Interviewer: A histidine on a strand of phosphohistidine phosphatase SixA, from Varibaculum, marks the patch that our nanobody is modelled to cover.

The target sequence: MNYVLTLVRHAQAGYGRGDHGRPLTPAGVQQARELGALLVKEGVEVTLILHSTADRATQTAQQLGRAYPDAQLLAEDELYHCSPERLLRLVSEYAPAGGKAILVVGHEPIISMTAQLLAPENAGVPYGVSTATAIAFKVPGFNALSGGSGELTGVFHASLRV

The starting nanobody: EVQLVESGGGLVQPGGSLRLSCAASGFKFDYYLMSWVRQAPGKGLEWVATISSSSTIIDYVDSVKGRFTISRDNAKKSLYLQMNSLRAEDTAVYYCAKNAAYRRGGPFKYRGQGTLVTVSS

Co-folded model of the target and the binder:
């Protein structure tokens, strides 16, 4: 079985009314679009985009969804503030809807911490990631996610452009 | 506890209009993306429209684009669906939903009891 879990930090965000309402900047919108194109070019599969309800994560997910027109989008409020372990459990809960390829859009430090939890020791997972960075894993299945069960298959960066 | 109460349904002729309302309570409404979903008689649930917490991100199923308008009032903790140019195929029970899949049909965590919209001559 070839199951894919991709963890994404939302793109560059600006100022807004309260933290939850901060939108992407124009540069952040382009980052997210560029990341989507890069993931498609690199052959990363996505069937469900699961994202935080924060505006910046929602906008990031919508831009990625342009690259994956057949993927479902789903906003999950717990992704705004959860533990790495809870994030993996949420992925497992959405497994019936997610098919074989779930992409999660969330926040630092949770994205990096989840990636570190999922990978085997010394697998080369970064300790932190810039906005619009994706960390892709091959996993044995979404019902068996545990520490060390993921195989890192790539780290993909969208650059900030003027 | 999360409570969602839909209202505004009724019987309307084709080409008519209705405005649905949803009163929300039991959560910080202005933090969450909200959706309308519907279920036609004998059919499964269909996603209709979604609006972000700040109303800056809005999406619709293709069959209602240009006819339906989703909106929200965070101060009143209310979600709305203005339905214009109604057609027979819009006949359904309409639900206000939180934590629902959108763009395509799918799961959701919370919905109300629904409000019936019937479009008939």
């Amino acid at each position: 079985m070839n199951y894919v879990l991709t963890l994404v930090r939302h793109a560059q965000a600006g100022y807004g009314r309260g933290d939850h309402g901060r939108p992407l900047t124009p540069a952040g919108v382009q980052q997210a679009r560029e990341l989507g194109a890069l993931l498609v070019k690199e052959g990363v599969e996505v069937t469900l985009i699961l994202h935080s309800t924060a505006d910046r994560a929602t906008q990031t997910a919508q831009q990625l969804g342009r690259a994956y027109p057949d993927a479902q989008l789903l906003a999950e409020d717990e992704l705004y503030h959860c533990s790495p372990e809870r994030l993996l459990r949420l992925v497992s809960e959405y497994a019936p809807a997610g098919g074989k390829a779930i992409l999660v859009v969330g926040h630092e430090p949770i994205i990096s911490m989840t990636a570190q939890l999922l990978a085997p020791e010394n697998a080369g997972v970064p300790y932190g990631v810039s906005t619009a960075t994706a960390i892709a894993f091959k996993v044995p299945g979404f019902n068996a996610l545990s520490g060390g069960s993921g195989e890192l298959t790539g780290v993909f960066h969208a650059s900030l452009r003027v | 506890e999360v409570q969602l109460v839909e209202s505004g349904g009724g019987l309307v002729q084709p080409g008519g209009s209705l405005r649905l309302s949803c009163a929300a309570s039991g959560f910080k409404f202005d933090y969450y993306l909200m959706s309308w979903v519907r279920q036609a008689p004998g059919k499964g649930l269909e996603w209709v429209a979604t609006i972000s917490s700040s109303s800056t991100i809005i999406d619709y199923v293709d069959s209602v684009k240009g006819r339906f308008t989703i909106s929200r009032d965070n101060a009143k903790k209310s979600l709305y669906l203005q339905m214009n140019s109604l057609r027979a195929e819009d006949t359904a029970v309409y639900y206000c939903a939180k934590n629902a899949a959108y763009r395509r049909g799918g799961p959701f965590k919370y919905r109300g009891q629904g409000t019936l919209v019937t479009v008939s001559s």

How should we read the mutations?

Designer: Every structure and outcome here is a computed prediction, untested by experiment. Each mutation is made in the nanobody, on the best design so far. Numbering is sequential along each chain, with no antibody scheme.

Interviewer: We start with Pro107→Leu in the CDR3 loop, where proline rests against the target's Leu74 and Ala97. Does it reduce binding?

Designer: No, predicted binding holds. Leucine reaches the same two residues, so either nonpolar side chain seems adequate. With no clear gain, proline stays.

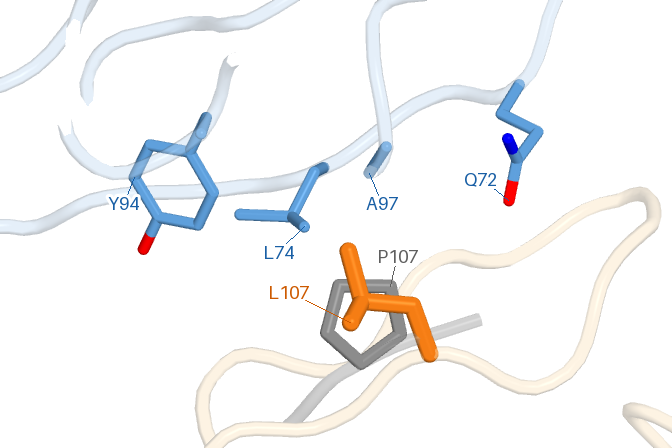
Pro107→Leu near target Leu74, Tyr94 and Ala97, with the old side chain gray, the new one orange and target residues blue. Each close-up shows one of several predicted models, with close polar atoms joined by dashes; a bond that most other predictions lack is treated as absent in the text.

Interviewer: Ile57→Val shortens a CDR2 residue lying against Thr58, Gln59 and Gln62 on a target helix. Does it retain, exceed or fall short of the starting design's binding?

Designer: It is predicted to retain it. Valine touches all three, probably because it keeps isoleucine's branched, hydrophobic shape. The starting design remains the best so far.

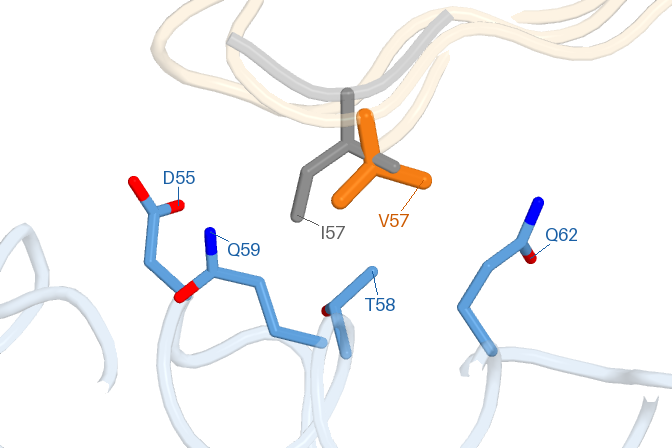
Ile57→Val beside target Thr58, Gln59 and Gln62.

Interviewer: Ser52→Asn changes a CDR2 serine that only grazes the target's Asp55. Does the variant gain or lose affinity?

Designer: It gains predicted affinity, and Asn52 is carried forward. The longer side chain hydrogen-bonds to Asp55, while the binder's Ser53 gives up its own bond there. Among other shifts, the binder's Asn99 gains hydrogen bonds to target Glu76 and Tyr94, and its Tyr31 backbone switches its bond from target His20 to Thr53. The benefit may come from both the amide's reach and this wider adjustment.

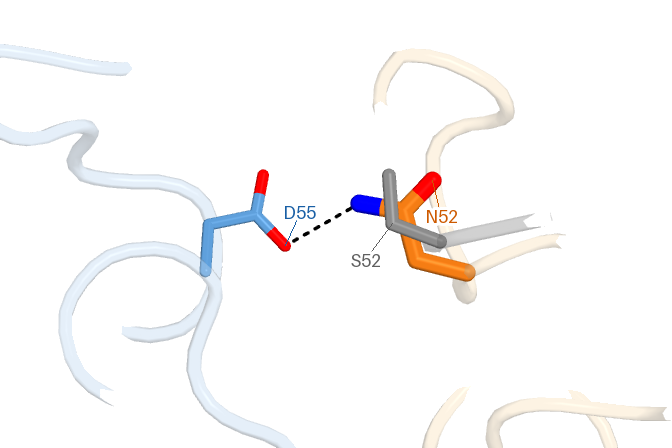
Ser52→Asn next to target Asp55.

Interviewer: In CDR3, Arg103 hydrogen-bonds to the target backbone at Gly65, Tyr68 and Ala71, and lies against Gly65 and Leu73. Would Arg103→Ile hurt the binder's grip?

Designer: Yes, it would greatly weaken predicted binding, and no reliable bound arrangement emerges. Isoleucine's side chain cannot donate hydrogen bonds, which likely leaves the backbone at the end of that target helix without a partner.

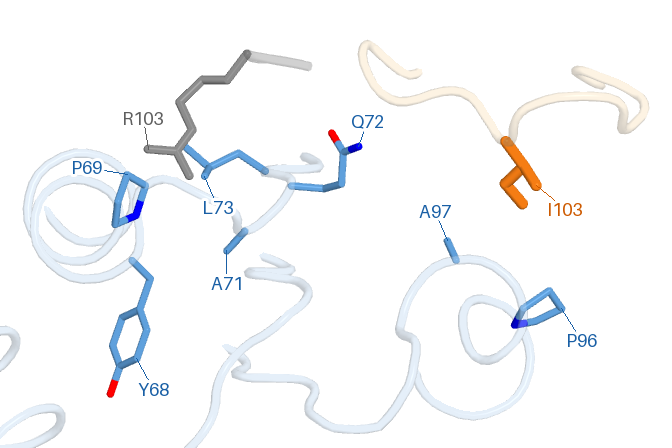
Arg103→Ile laid onto the earlier design's pose, near target Tyr68, Ala71 and Leu73.

Interviewer: Leu33 in CDR1 contacts the target's Thr53 and Ala75. True or false: Leu33→Val would outperform the best design so far.

Designer: False, it is predicted to underperform. Valine keeps Ala75 but no longer meets Thr53, suggesting that it is too short. Elsewhere, the binder's Asn99 loses its bond to target Tyr94, and gains such as a salt bridge from binder Lys98 to target Asp77 do not compensate.

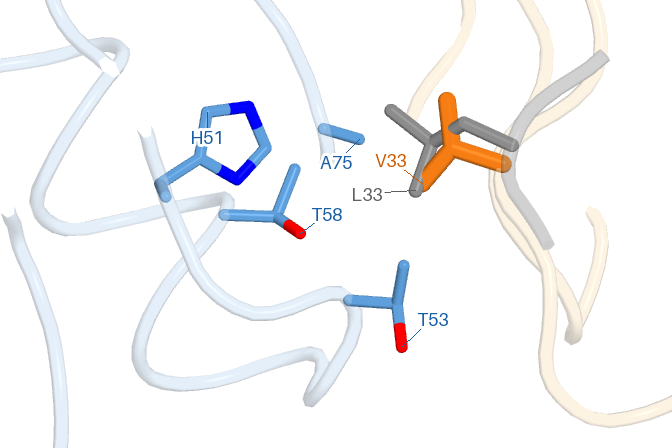
Leu33→Val among target His51, Thr53, Thr58 and Ala75.

Interviewer: Arg104 in CDR3 leans on Asp70 in a target loop, forming a salt bridge and a hydrogen bond to its backbone. Is Arg104→Asn favourable or unfavourable?

Designer: Unfavourable for predicted binding. Asparagine hydrogen-bonds to the target backbone at Pro69, Asp70 and Ala71, but it is neutral and forms no salt bridge. The extra bonds apparently cannot replace arginine's charge or length.

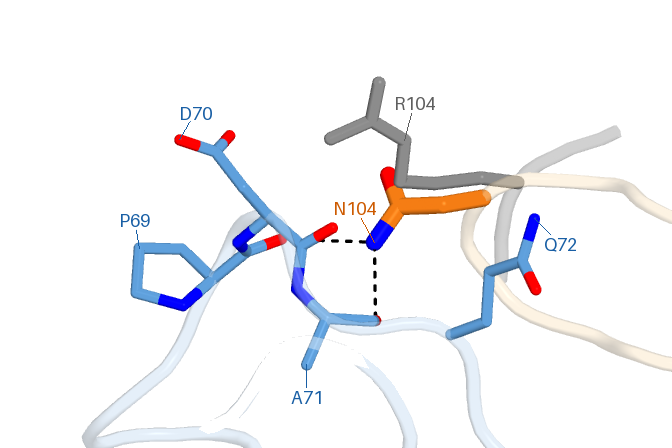
Arg104→Asn alongside target Pro69, Asp70 and Ala71.

Interviewer: Tyr102 in CDR3 hydrogen-bonds to that target histidine, His51, nestles against His51, Leu73 and Leu74, and pairs backbone to backbone with Leu73. Does Tyr102→Leu reduce binding?

Designer: Yes, predicted binding drops sharply, and the nanobody's placement becomes uncertain. Leucine is hydrophobic but has neither the flat ring nor the hydroxyl, so hydrophobicity alone seems insufficient here.

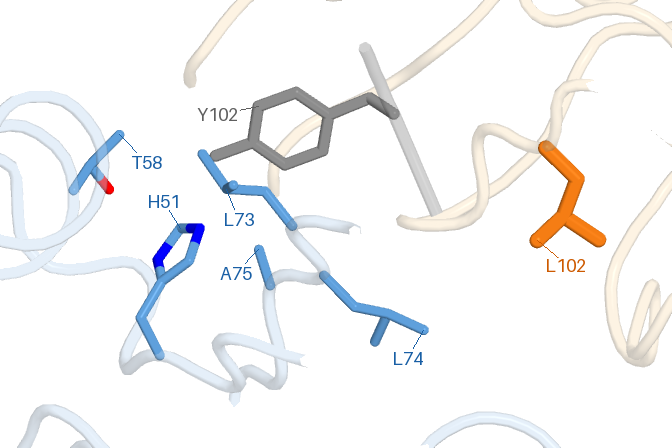
Tyr102→Leu laid onto the earlier design's pose, near target His51, Leu73 and Leu74.

Interviewer: Arg103→Tyr puts an aromatic ring in place of the arginine that bonds to target Gly65, Tyr68 and Ala71. Does it retain, exceed or fall short of the best design so far?

Designer: It falls far short in predicted binding, with no trustworthy complex to inspect. A single hydroxyl on a rigid ring probably cannot span the backbone oxygens that arginine's broad guanidinium group reaches.

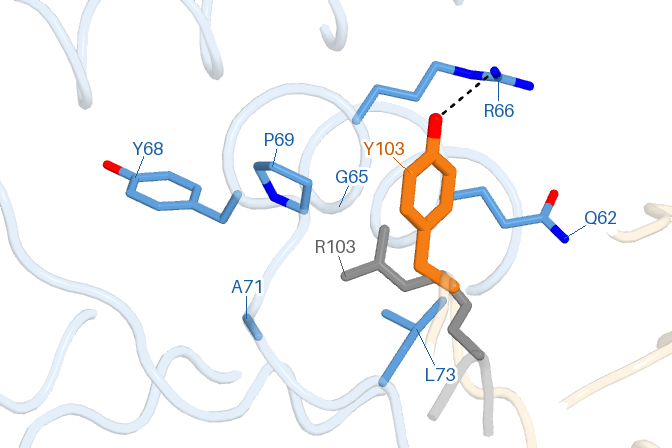
Arg103→Tyr with target Gly65, Tyr68, Ala71 and Leu73.

Interviewer: Gly105 in CDR3 hydrogen-bonds through its backbone to the target's Gln72. Does Gly105→Phe gain or lose affinity?

Designer: It loses a great deal of predicted affinity, and its contacts cannot be assigned reliably. Glycine allows close approach and unusual backbone angles, so a bulky ring may crowd the target or distort the loop.

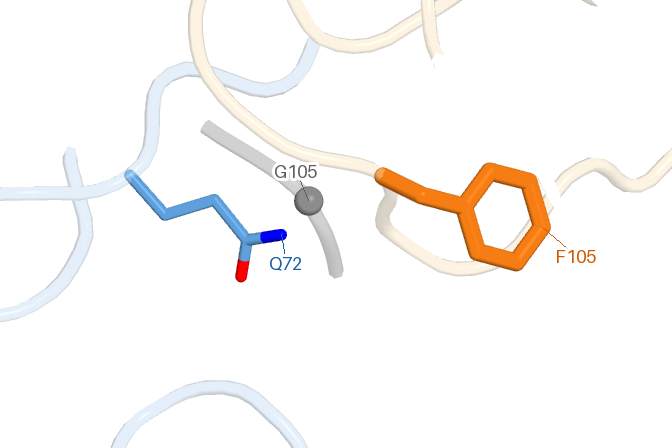
Gly105→Phe next to target Gln72.

Interviewer: Ala101, also in CDR3, touches the same target Gln72 in the best design so far. Would Ala101→Val hurt the grip?

Designer: Yes, binding is expected to weaken severely, and the nanobody finds no convincing position. The added bulk is modest, but branching so near the backbone may be more than this spot beside the target strand allows.

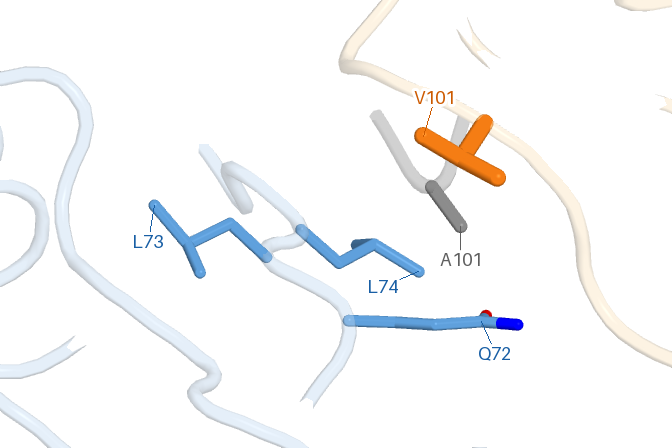
Ala101→Val beside target Gln72, Leu73 and Leu74.

Interviewer: Tyr102→Thr keeps a hydroxyl but removes the ring that meets target His51, Leu73 and Leu74. True or false: it would outperform the best design so far.

Designer: False, it is predicted to underperform by a wide margin, without a dependable binding geometry. Threonine is probably too short to deliver its hydroxyl to His51 or to fill the ring's space.

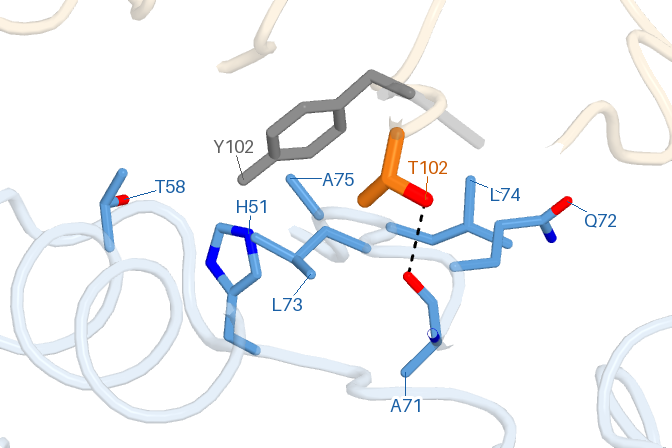
Tyr102→Thr with target His51, Leu73 and Leu74.

Interviewer: Tyr102→Gln offers a longer polar side chain where tyrosine bonds to target His51. Is that favourable or unfavourable?

Designer: Strongly unfavourable in the prediction, and again the interface is unresolved. Taken with leucine and threonine, this suggests that the site needs tyrosine's ring, perhaps together with its hydroxyl. These variants do not separate the two.

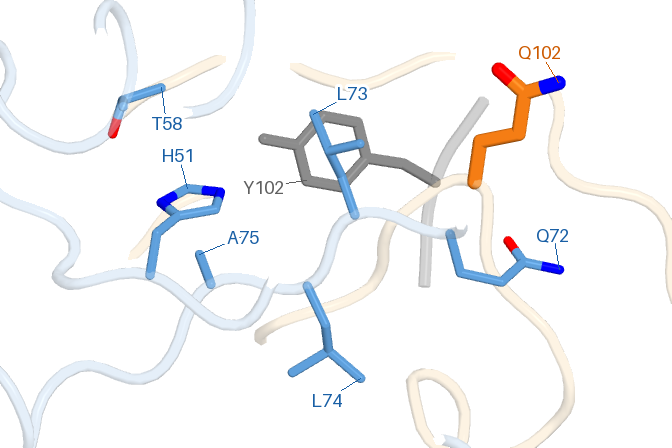
Tyr102→Gln laid onto the earlier design's pose, near target His51, Leu73 and Leu74.

Interviewer: The binder's Ile57 now sits against target Thr58 and Gln59. Does Ile57→Thr reduce binding?

Designer: Yes, it greatly reduces predicted binding and leaves the docking in doubt. Threonine has nearly the shape of valine, which is tolerated in the starting design, but swaps a methyl for a hydroxyl. Polarity is the likely problem, although the two variants also differ at binder position 52.

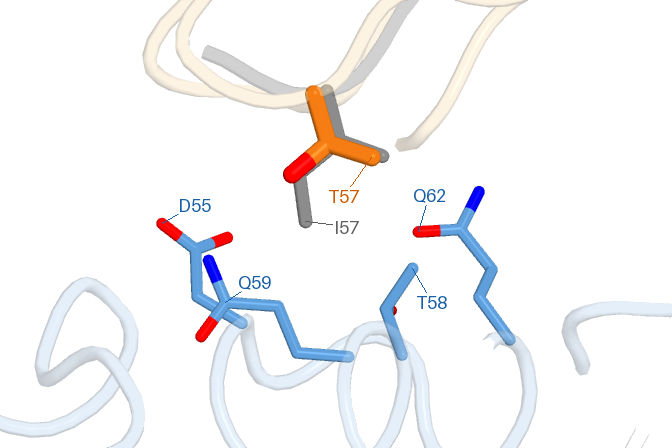
Ile57→Thr beside target Thr58, Gln59 and Gln62.

Interviewer: Asn52→Tyr replaces the asparagine that hydrogen-bonds to target Asp55. Does it retain, exceed or fall short of the best design so far?

Designer: Its computed binding falls far short, with no well-defined complex. Tyrosine can donate a hydrogen bond too, but its long ring probably overshoots Asp55 or crowds the helix.

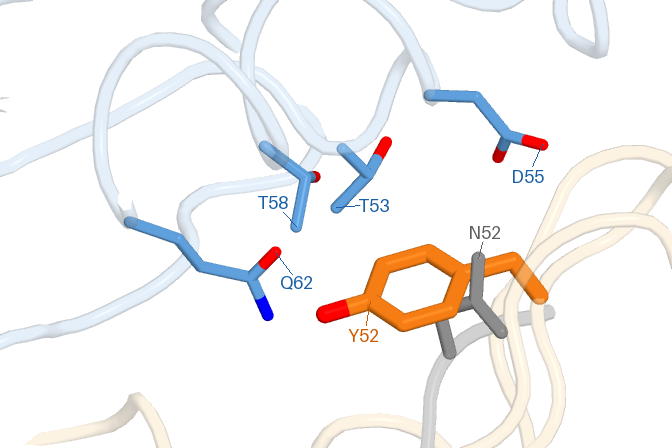
Asn52→Tyr among target Thr53, Asp55 and Thr58.

Interviewer: Arg103→Lys keeps the positive charge facing the target backbone at Gly65, Tyr68 and Ala71. Does it gain or lose affinity?

Designer: It loses predicted affinity heavily and cannot be placed with any certainty. Charge alone seems inadequate. Lysine, isoleucine and tyrosine all lack the flat guanidinium group, which likely matters because it serves several backbone oxygens at once.

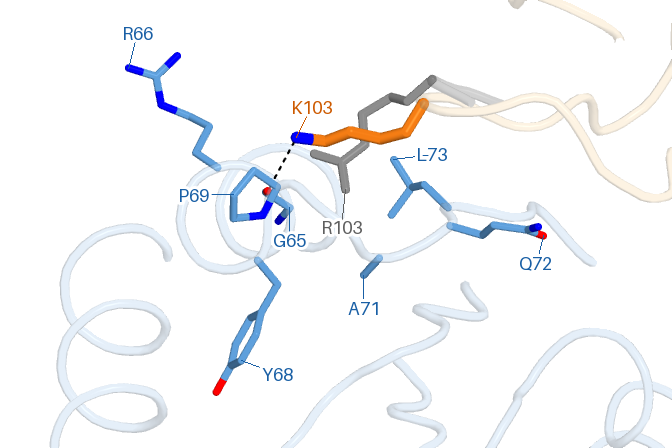
Arg103→Lys with target Gly65, Tyr68 and Ala71.

Interviewer: Arg104→Gly removes the side chain that pairs with target Asp70. Would that hurt the grip?

Designer: Yes, modelled binding weakens drastically, and no credible bound structure appears. The loss exceeds that with asparagine, perhaps because glycine offers no substitute side-chain contacts and also loosens the loop.

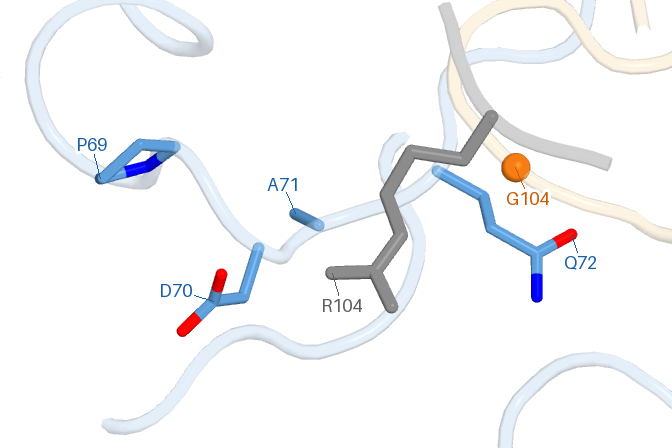
Arg104→Gly alongside target Pro69, Asp70 and Ala71.

Interviewer: Ile57→Tyr enlarges the residue resting on target Thr58 and Gln59. True or false: it would outperform the best design so far.

Designer: False, it is expected to underperform. Tyrosine only brushes target Gln62, and the binder's Leu33 loses contact with target Thr53 and Ala75. The ring seems to fit the helix poorly and to shift the neighbouring CDR1.

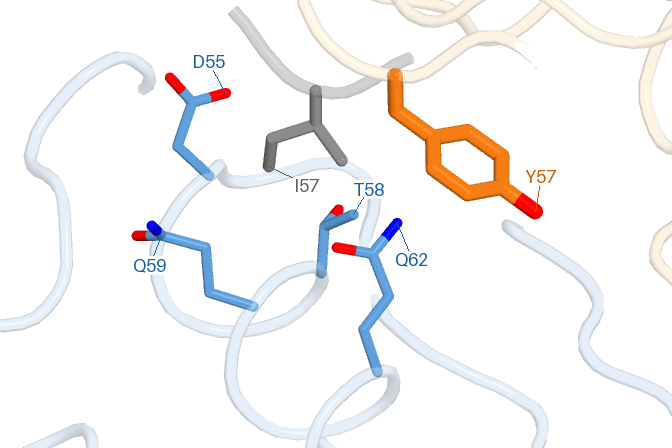
Ile57→Tyr beside target Thr58, Gln59 and Gln62.

Interviewer: Tyr32 in CDR1 presses against the target's Asp77. Is Tyr32→Ser favourable or unfavourable?

Designer: Strongly favourable for predicted binding, and Ser32 is carried forward. Serine makes only glancing contact with target Thr53 and Asp77, while the binder's Lys98 regains a salt bridge to Asp77. Removing the ring may give that charged pair room. The same bridge appears with Leu33→Val, however, so it may not explain the whole gain.

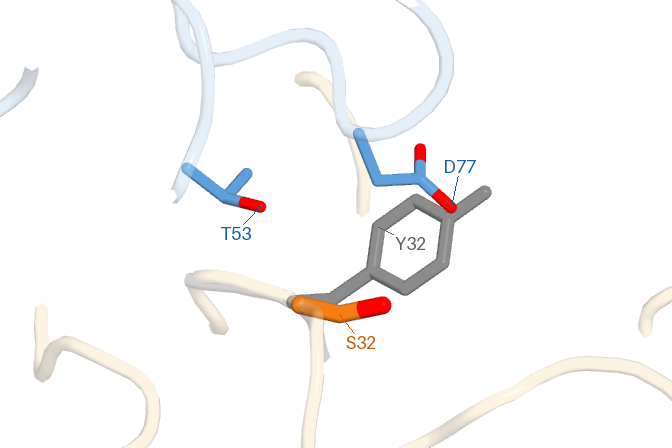
Tyr32→Ser near target Thr53 and Asp77.

Interviewer: Which design is best overall?

Designer: The one carrying Ser52→Asn and Tyr32→Ser. It is predicted to bind far better than the start, and its interface is modelled with confidence.

Its sequence: EVQLVESGGGLVQPGGSLRLSCAASGFKFDYSLMSWVRQAPGKGLEWVATINSSSTIIDYVDSVKGRFTISRDNAKKSLYLQMNSLRAEDTAVYYCAKNAAYRRGGPFKYRGQGTLVTVSS

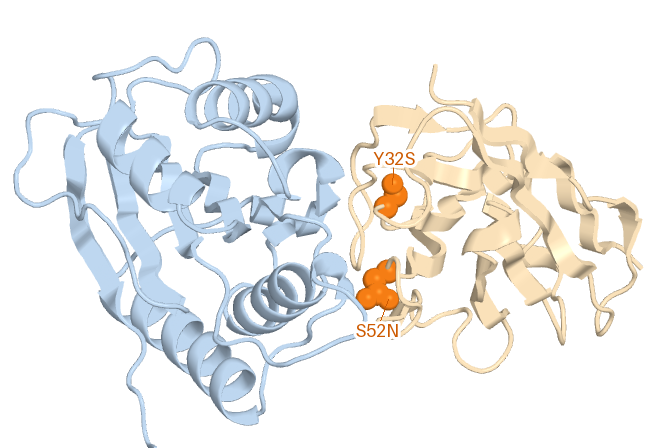
The whole final complex, with the target pale blue, the binder pale orange and the changed side chains, Ser32 and Asn52, as orange spheres.

Interviewer: What does this target want from a binder?

Designer: The predictions favour a CDR3 fitted closely to the target strand around Leu73 and the loop before it. The binder's Tyr102 supplies a ring and hydroxyl for target His51, and its Arg103 supplies hydrogen bonds to the target backbone. Every replacement tried at either position fares far worse, even lysine for arginine. Around them, the predictions favour small residues, Ala101 and Gly105, and arginine at 104 beside target Asp70, although that salt bridge is absent from the final model. Binder position 107 accepts proline or leucine.

In the other binder loops, they favour leucine's reach at 33, a compact hydrophobic residue at 57, asparagine at 52 to meet target Asp55, and a small serine at 32, beside the pairing of binder Lys98 with target Asp77. They argue against bulky rings at 32, 52, 57 and 105, branching at 101, a polar group at 57, and shortening 33 or 104.